Engineer: The target is a catechol 2,3-dioxygenase-like lactoylglutathione lyase family enzyme from Pseudomonadota: MLHHISFAVTDLARSIAFYDAVMAPLGFRRVWSHDSGAGYGIEDDNESFAIKQRELVQISPSGFHLAFAAPTQDAVVAFHAAALAQGGSDKGAPGLRPDYGDAYFAAFVLDPDGYWIEAVINGR

The starting binder is a nanobody: EVQLVESGGGLVQPGGSLRLSCAASGFTSSELLQGWFRQAPGQEREFVAAIILPNDRLDYSDSAEGRFTISRDNAKNTVYLQMNSLKPEDTGVYFCARLLFDSGYRYEFVWGQGTQVTVSS

How does it sit?

Analyst: Every structure and binding effect here is computed, with nothing measured. Numbering is sequential, not by an antibody scheme.

The nanobody covers a mostly helical surface. Its framework residues F37 and W111 lie against target D74, which forms a salt bridge with binder R45. Binder F47 meets target V77 and F105 and makes a backbone hydrogen bond to Q73. L32 in CDR1 covers target A82 and A85, and R57 in CDR2 pairs with target D90. In CDR3, L99 and F109 meet target A78, while Y107 reaches target A21, A82 and Q86.

Engineer: What does P54V do in the binder's CDR2?

Analyst: The modelled interaction gets stronger. Proline has no consistent contact, whereas valine rests against target L84 and A85, plausibly covering a nonpolar patch. This variant becomes the parent sequence.

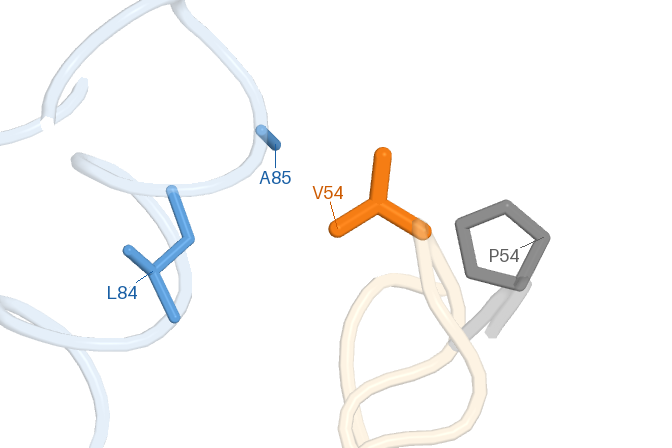
P54V beside target L84 and A85, with the old side chain gray, the new one orange and target residues blue. Only one of the repeated predictions is pictured each time, with dashes for its possible hydrogen bonds; the description keeps to bonds found in a majority of the models.

Engineer: And R57K, in the same loop?

Analyst: It is predicted to bind more weakly. Lysine keeps the salt bridge to target D90 but loses arginine's packing against H80 and D90, perhaps for lack of the flat guanidinium group. Arginine stays.

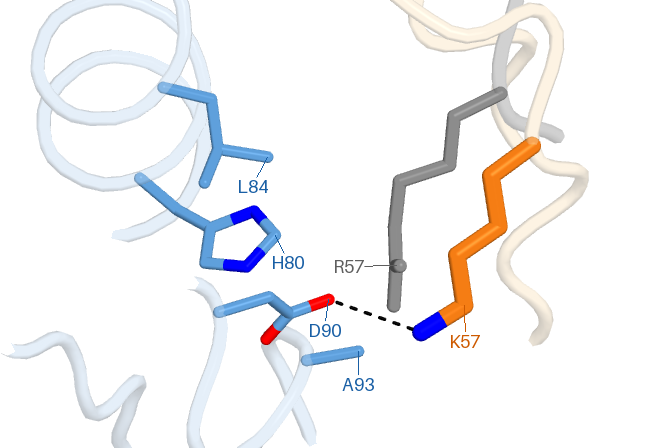
R57K with target H80, L84, D90 and A93.

Engineer: What about Y107M in CDR3?

Analyst: The change is predicted to be neutral. Methionine retains target A21 and A82, adds P25 and gives up the hydrogen bond to Q86. Nonpolar packing may be what matters here. The parent sequence keeps tyrosine.

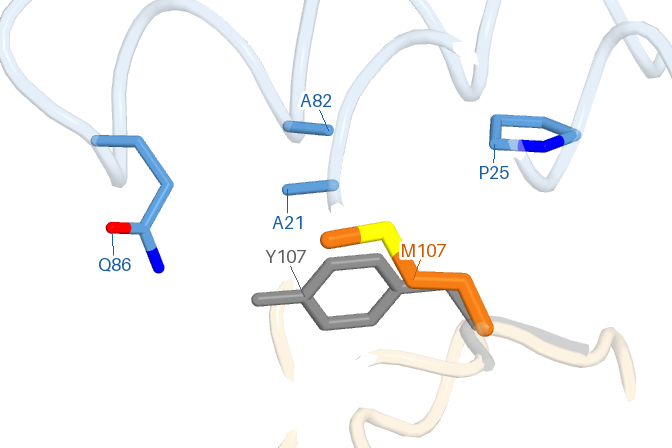
Y107M with target A21, P25, A82 and Q86.

Engineer: How does R57P fare?

Analyst: It is predicted to bind far worse. Proline loses the contacts with target H80 and D90, removes the positive charge and may distort the backbone. New contacts, binder L33 with target V77 and binder Y107 with target A24, don't compensate.

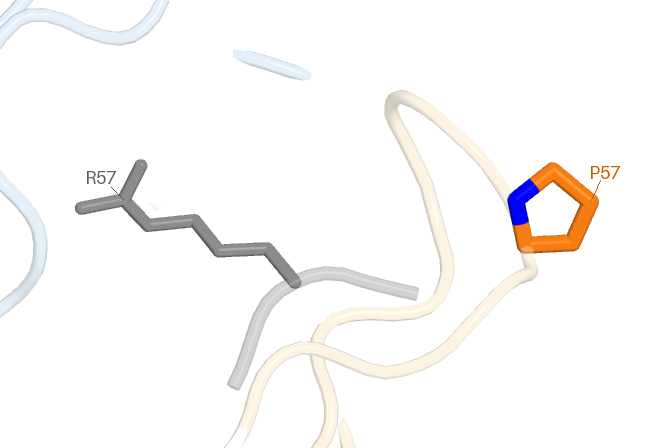
R57P, with the old binder laid onto the new pose.

Engineer: What happens with Y105G in the binder's CDR3?

Analyst: This variant is superior by the score and is carried forward. Neither residue holds a contact with the target. Binder L32 gains one with target A81, so the loop may settle differently, but the contacts offer no direct explanation.

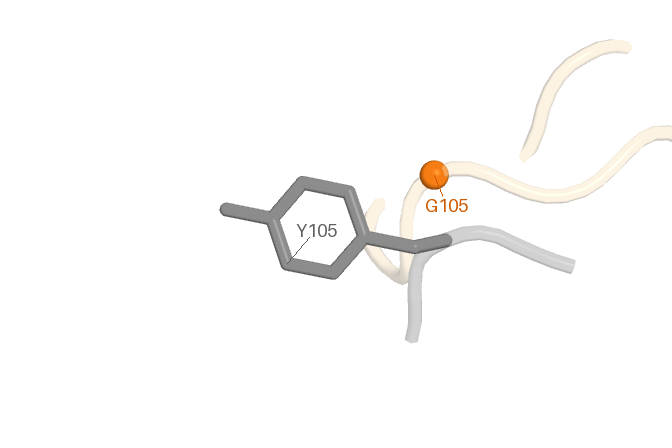
Y105G, with no target residue near enough to draw.

Engineer: And R57Y?

Analyst: The modelled interaction gets much weaker. Tyrosine and binder D59 both lean on target A93, but the salt bridge to D90 disappears. An uncharged ring seems a poor partner for that carboxylate.

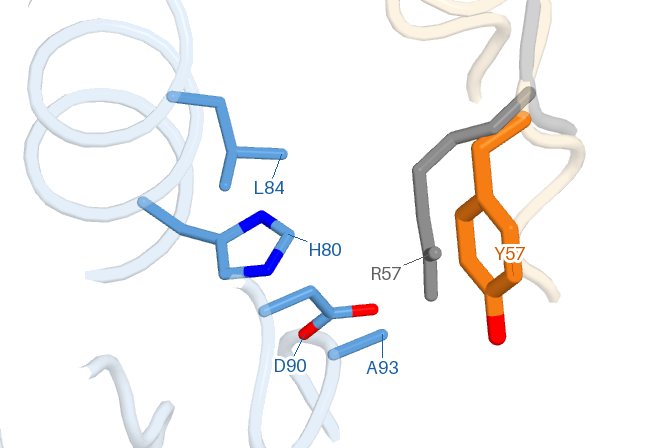
R57Y with target H80, L84, D90 and A93.

Engineer: What does L32I do in CDR1?

Analyst: It is predicted to bind more tightly, and joins the parent sequence. Both isomers touch target A81, A82 and A85. Isoleucine's branching may fit these small helical side chains better, though the contacts don't distinguish the two.

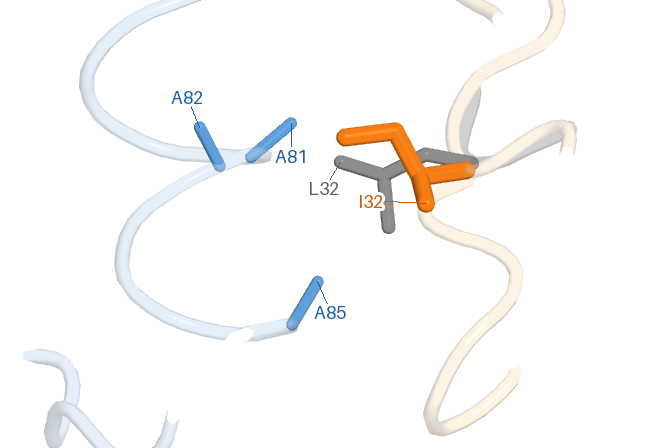
L32I with target A81, A82 and A85.

Engineer: What about R57K on this parent sequence?

Analyst: Here it is predicted to be neutral, and is not adopted. Arginine's packing and salt bridge with target D90 give way to glancing contact with D90 and A93, while binder D59 settles against target A93. The bridge itself therefore seems dispensable in this background, though a nearby positive charge may still help.

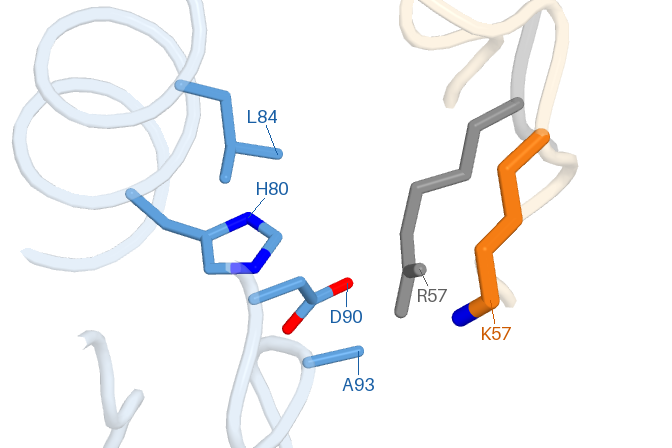
R57K with target H80, L84, D90 and A93.

Engineer: And Q34L in CDR1?

Analyst: Predicted binding is about the same, so glutamine stays. Neither side chain engages the target consistently. Binder R57 loses its packing against target D90, at no evident cost.

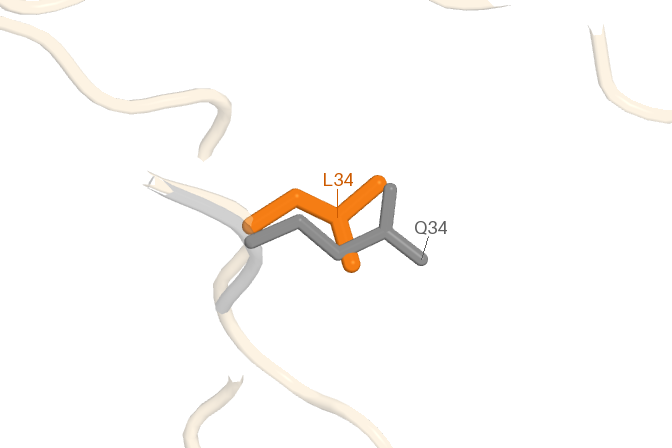
Q34L, with no target residue near enough to draw.

Engineer: How about D59W in CDR2?

Analyst: It is predicted to be strongly deleterious. Aspartate only grazes target H80, A93 and P94, yet with tryptophan the binder cannot be placed reliably. The ring may be too bulky, but no dependable contacts confirm that.

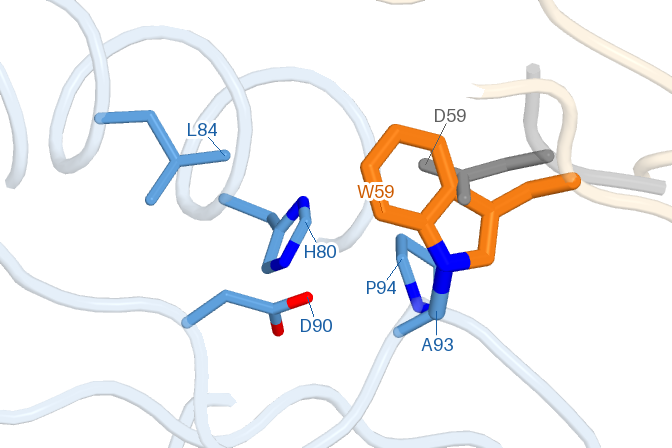
D59W with target H80, L84, D90, A93 and P94.

Engineer: What does V54I do?

Analyst: The modelled interaction is essentially unchanged. Both side chains lie against target L84, so the extra carbon apparently adds little. Valine stays.

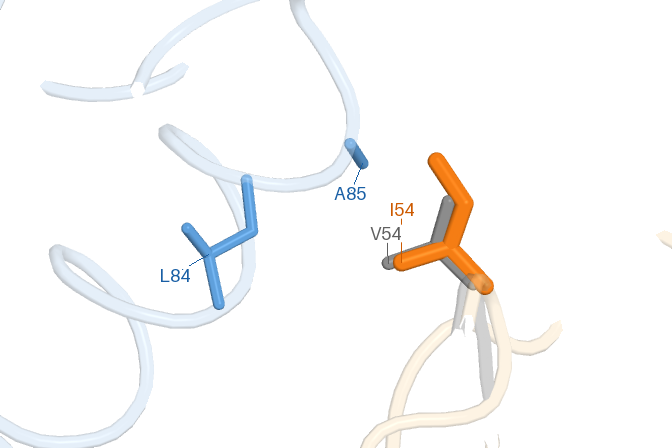
V54I with target L84 and A85.

Engineer: And D59S?

Analyst: It is far inferior by the score. Serine replaces aspartate's light contacts with a hydrogen bond to target D90, and the interface shifts. Binder I52 gains target A81 and L84, and binder V54 gains target A85. However, binder I32 loses target A82 and A85, and binder R45 loses its bridge to target D74. Those losses probably outweigh the gains.

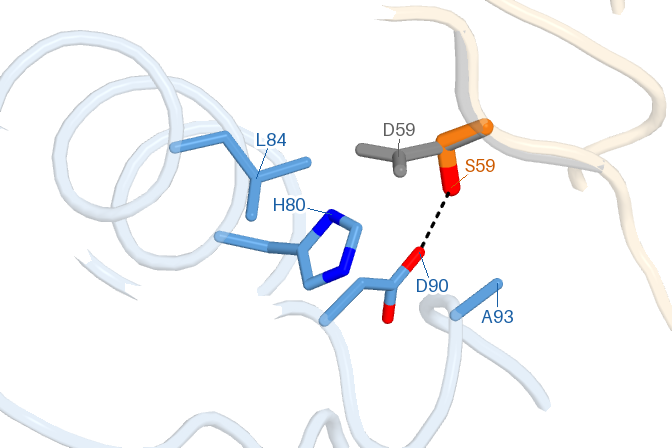
D59S with target H80, L84, D90 and A93, the old binder laid onto the new pose.

Engineer: What about V54S?

Analyst: It is predicted to bind much more weakly. Serine touches target A85 instead of L84. A small polar side chain presumably cannot cover that leucine as valine and isoleucine do.

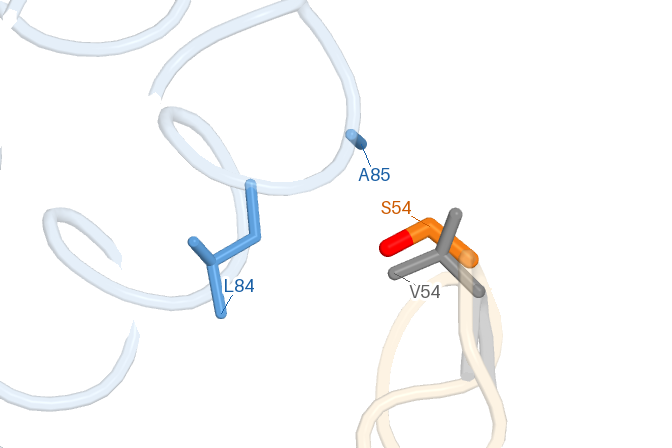
V54S with target L84 and A85.

Engineer: How does D59I fare?

Analyst: The modelled interaction gets far weaker. Isoleucine presses against target H80 and L84, binder I52 gains target A81 and L84, and binder F47 gains target P94. But binder I32, F37 and F47 lose their respective links to target A85, D74 and Q73. As with serine, new contacts seem to cost established ones.

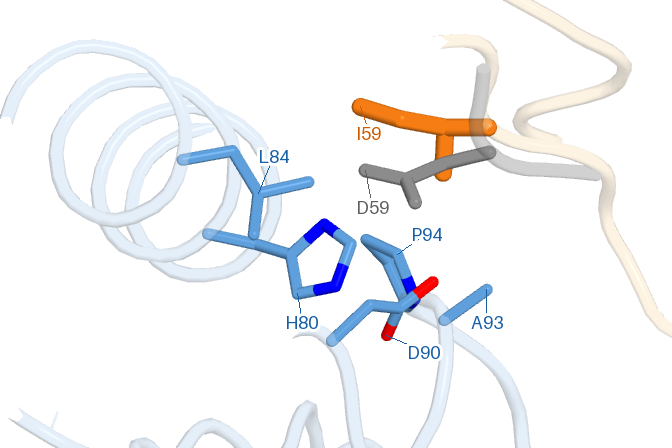
D59I with target H80, L84, D90, A93 and P94, the old binder laid onto the new pose.

Engineer: And Y107K?

Analyst: It is predicted to bind far worse. Tyrosine covers target A21 and A82 and hydrogen-bonds to Q86, whereas the lysine variant's placement is uncertain. Since methionine is tolerated, charge on this nonpolar patch is a likely cause.

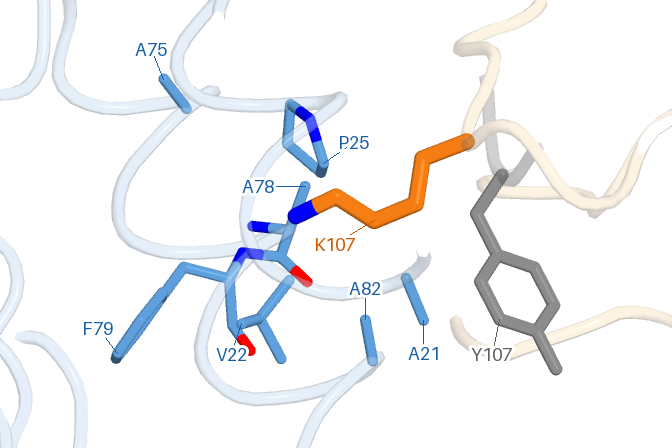
Y107K laid onto the earlier design's pose, near target A21, P25, A78 and A82.

Engineer: What does R106Y do, next door in CDR3?

Analyst: The change is predicted to be deleterious. Tyrosine keeps arginine's contact with target A24 and adds D20, so the contacts don't explain the decline. Losing a positive charge near that aspartate might.

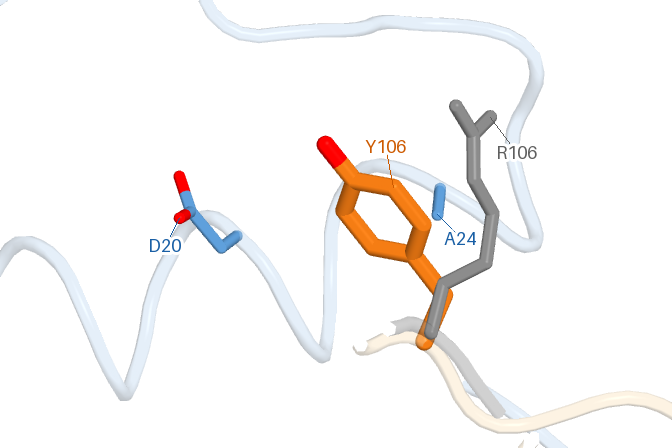
R106Y with target D20 and A24.

Engineer: How about I32F?

Analyst: It is predicted to bind much more weakly. Of target A81, A82 and A85, phenylalanine retains only A85. Its rigid ring probably fits poorly against the helix.

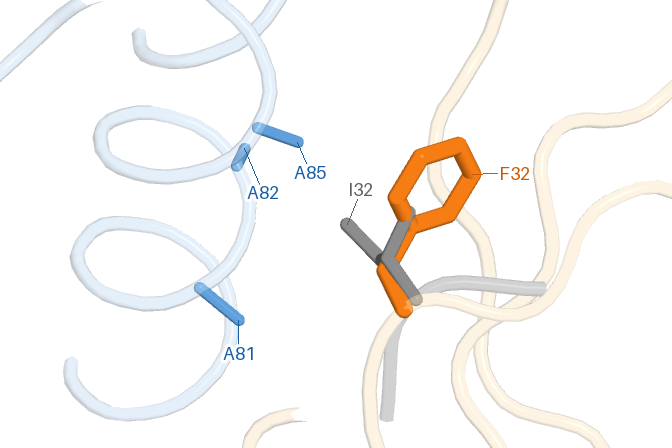
I32F with target A81, A82 and A85.

Engineer: And Y107R?

Analyst: It is far inferior by the score. No trustworthy arrangement emerges to compare with tyrosine's hold on target A21, A82 and Q86. Like lysine, arginine suggests that this patch disfavors a positive charge.

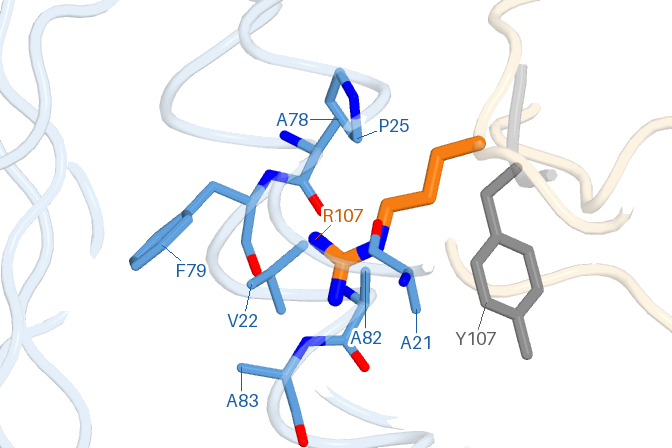
Y107R laid onto the earlier design's pose, near target A21, P25, A78 and A82.

Engineer: Which design comes out best?

Analyst: L32I+P54V+Y105G, which has a confidently modelled interface and is predicted to bind far better than the start: EVQLVESGGGLVQPGGSLRLSCAASGFTSSEILQGWFRQAPGQEREFVAAIILVNDRLDYSDSAEGRFTISRDNAKNTVYLQMNSLKPEDTGVYFCARLLFDSGGRYEFVWGQGTQVTVSS

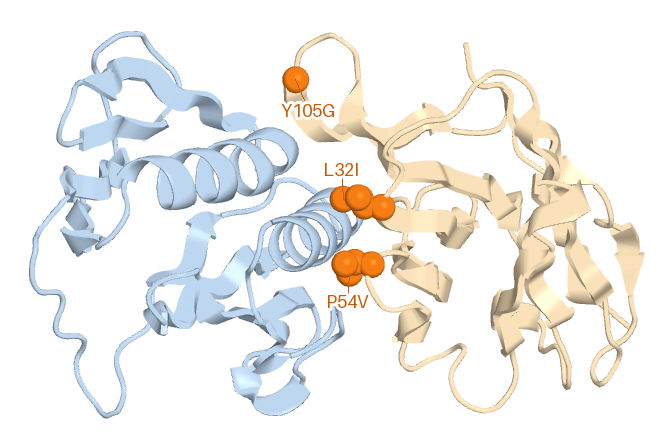
The final complex, with the target pale blue, the binder pale orange and side chains that differ from the start as orange spheres.

Engineer: What does this target want from a binder?

Analyst: The predictions favor branched aliphatic side chains against its alanine-rich helix: isoleucine at binder 32 for target A81, A82 and A85, and valine or isoleucine at binder 54 for target L84. Binder 107 suits tyrosine or methionine against target A21 and A82. Binder 57 favors a positive charge near target D90, most consistently arginine. Glycine at binder 105 and arginine at 106 each do better than tyrosine.

Binder F37, R45, F47, L99, F109 and W111 carry the interface around target Q73 to A78, though no variant tests them directly. Aspartate at binder 59 beats every replacement tried, despite its faint contacts.

In the binder, the predictions argue against phenylalanine at 32, serine or proline at 54, proline or tyrosine at 57, a positive charge at 107, and changes that gain local contacts by disturbing the rest of the interface.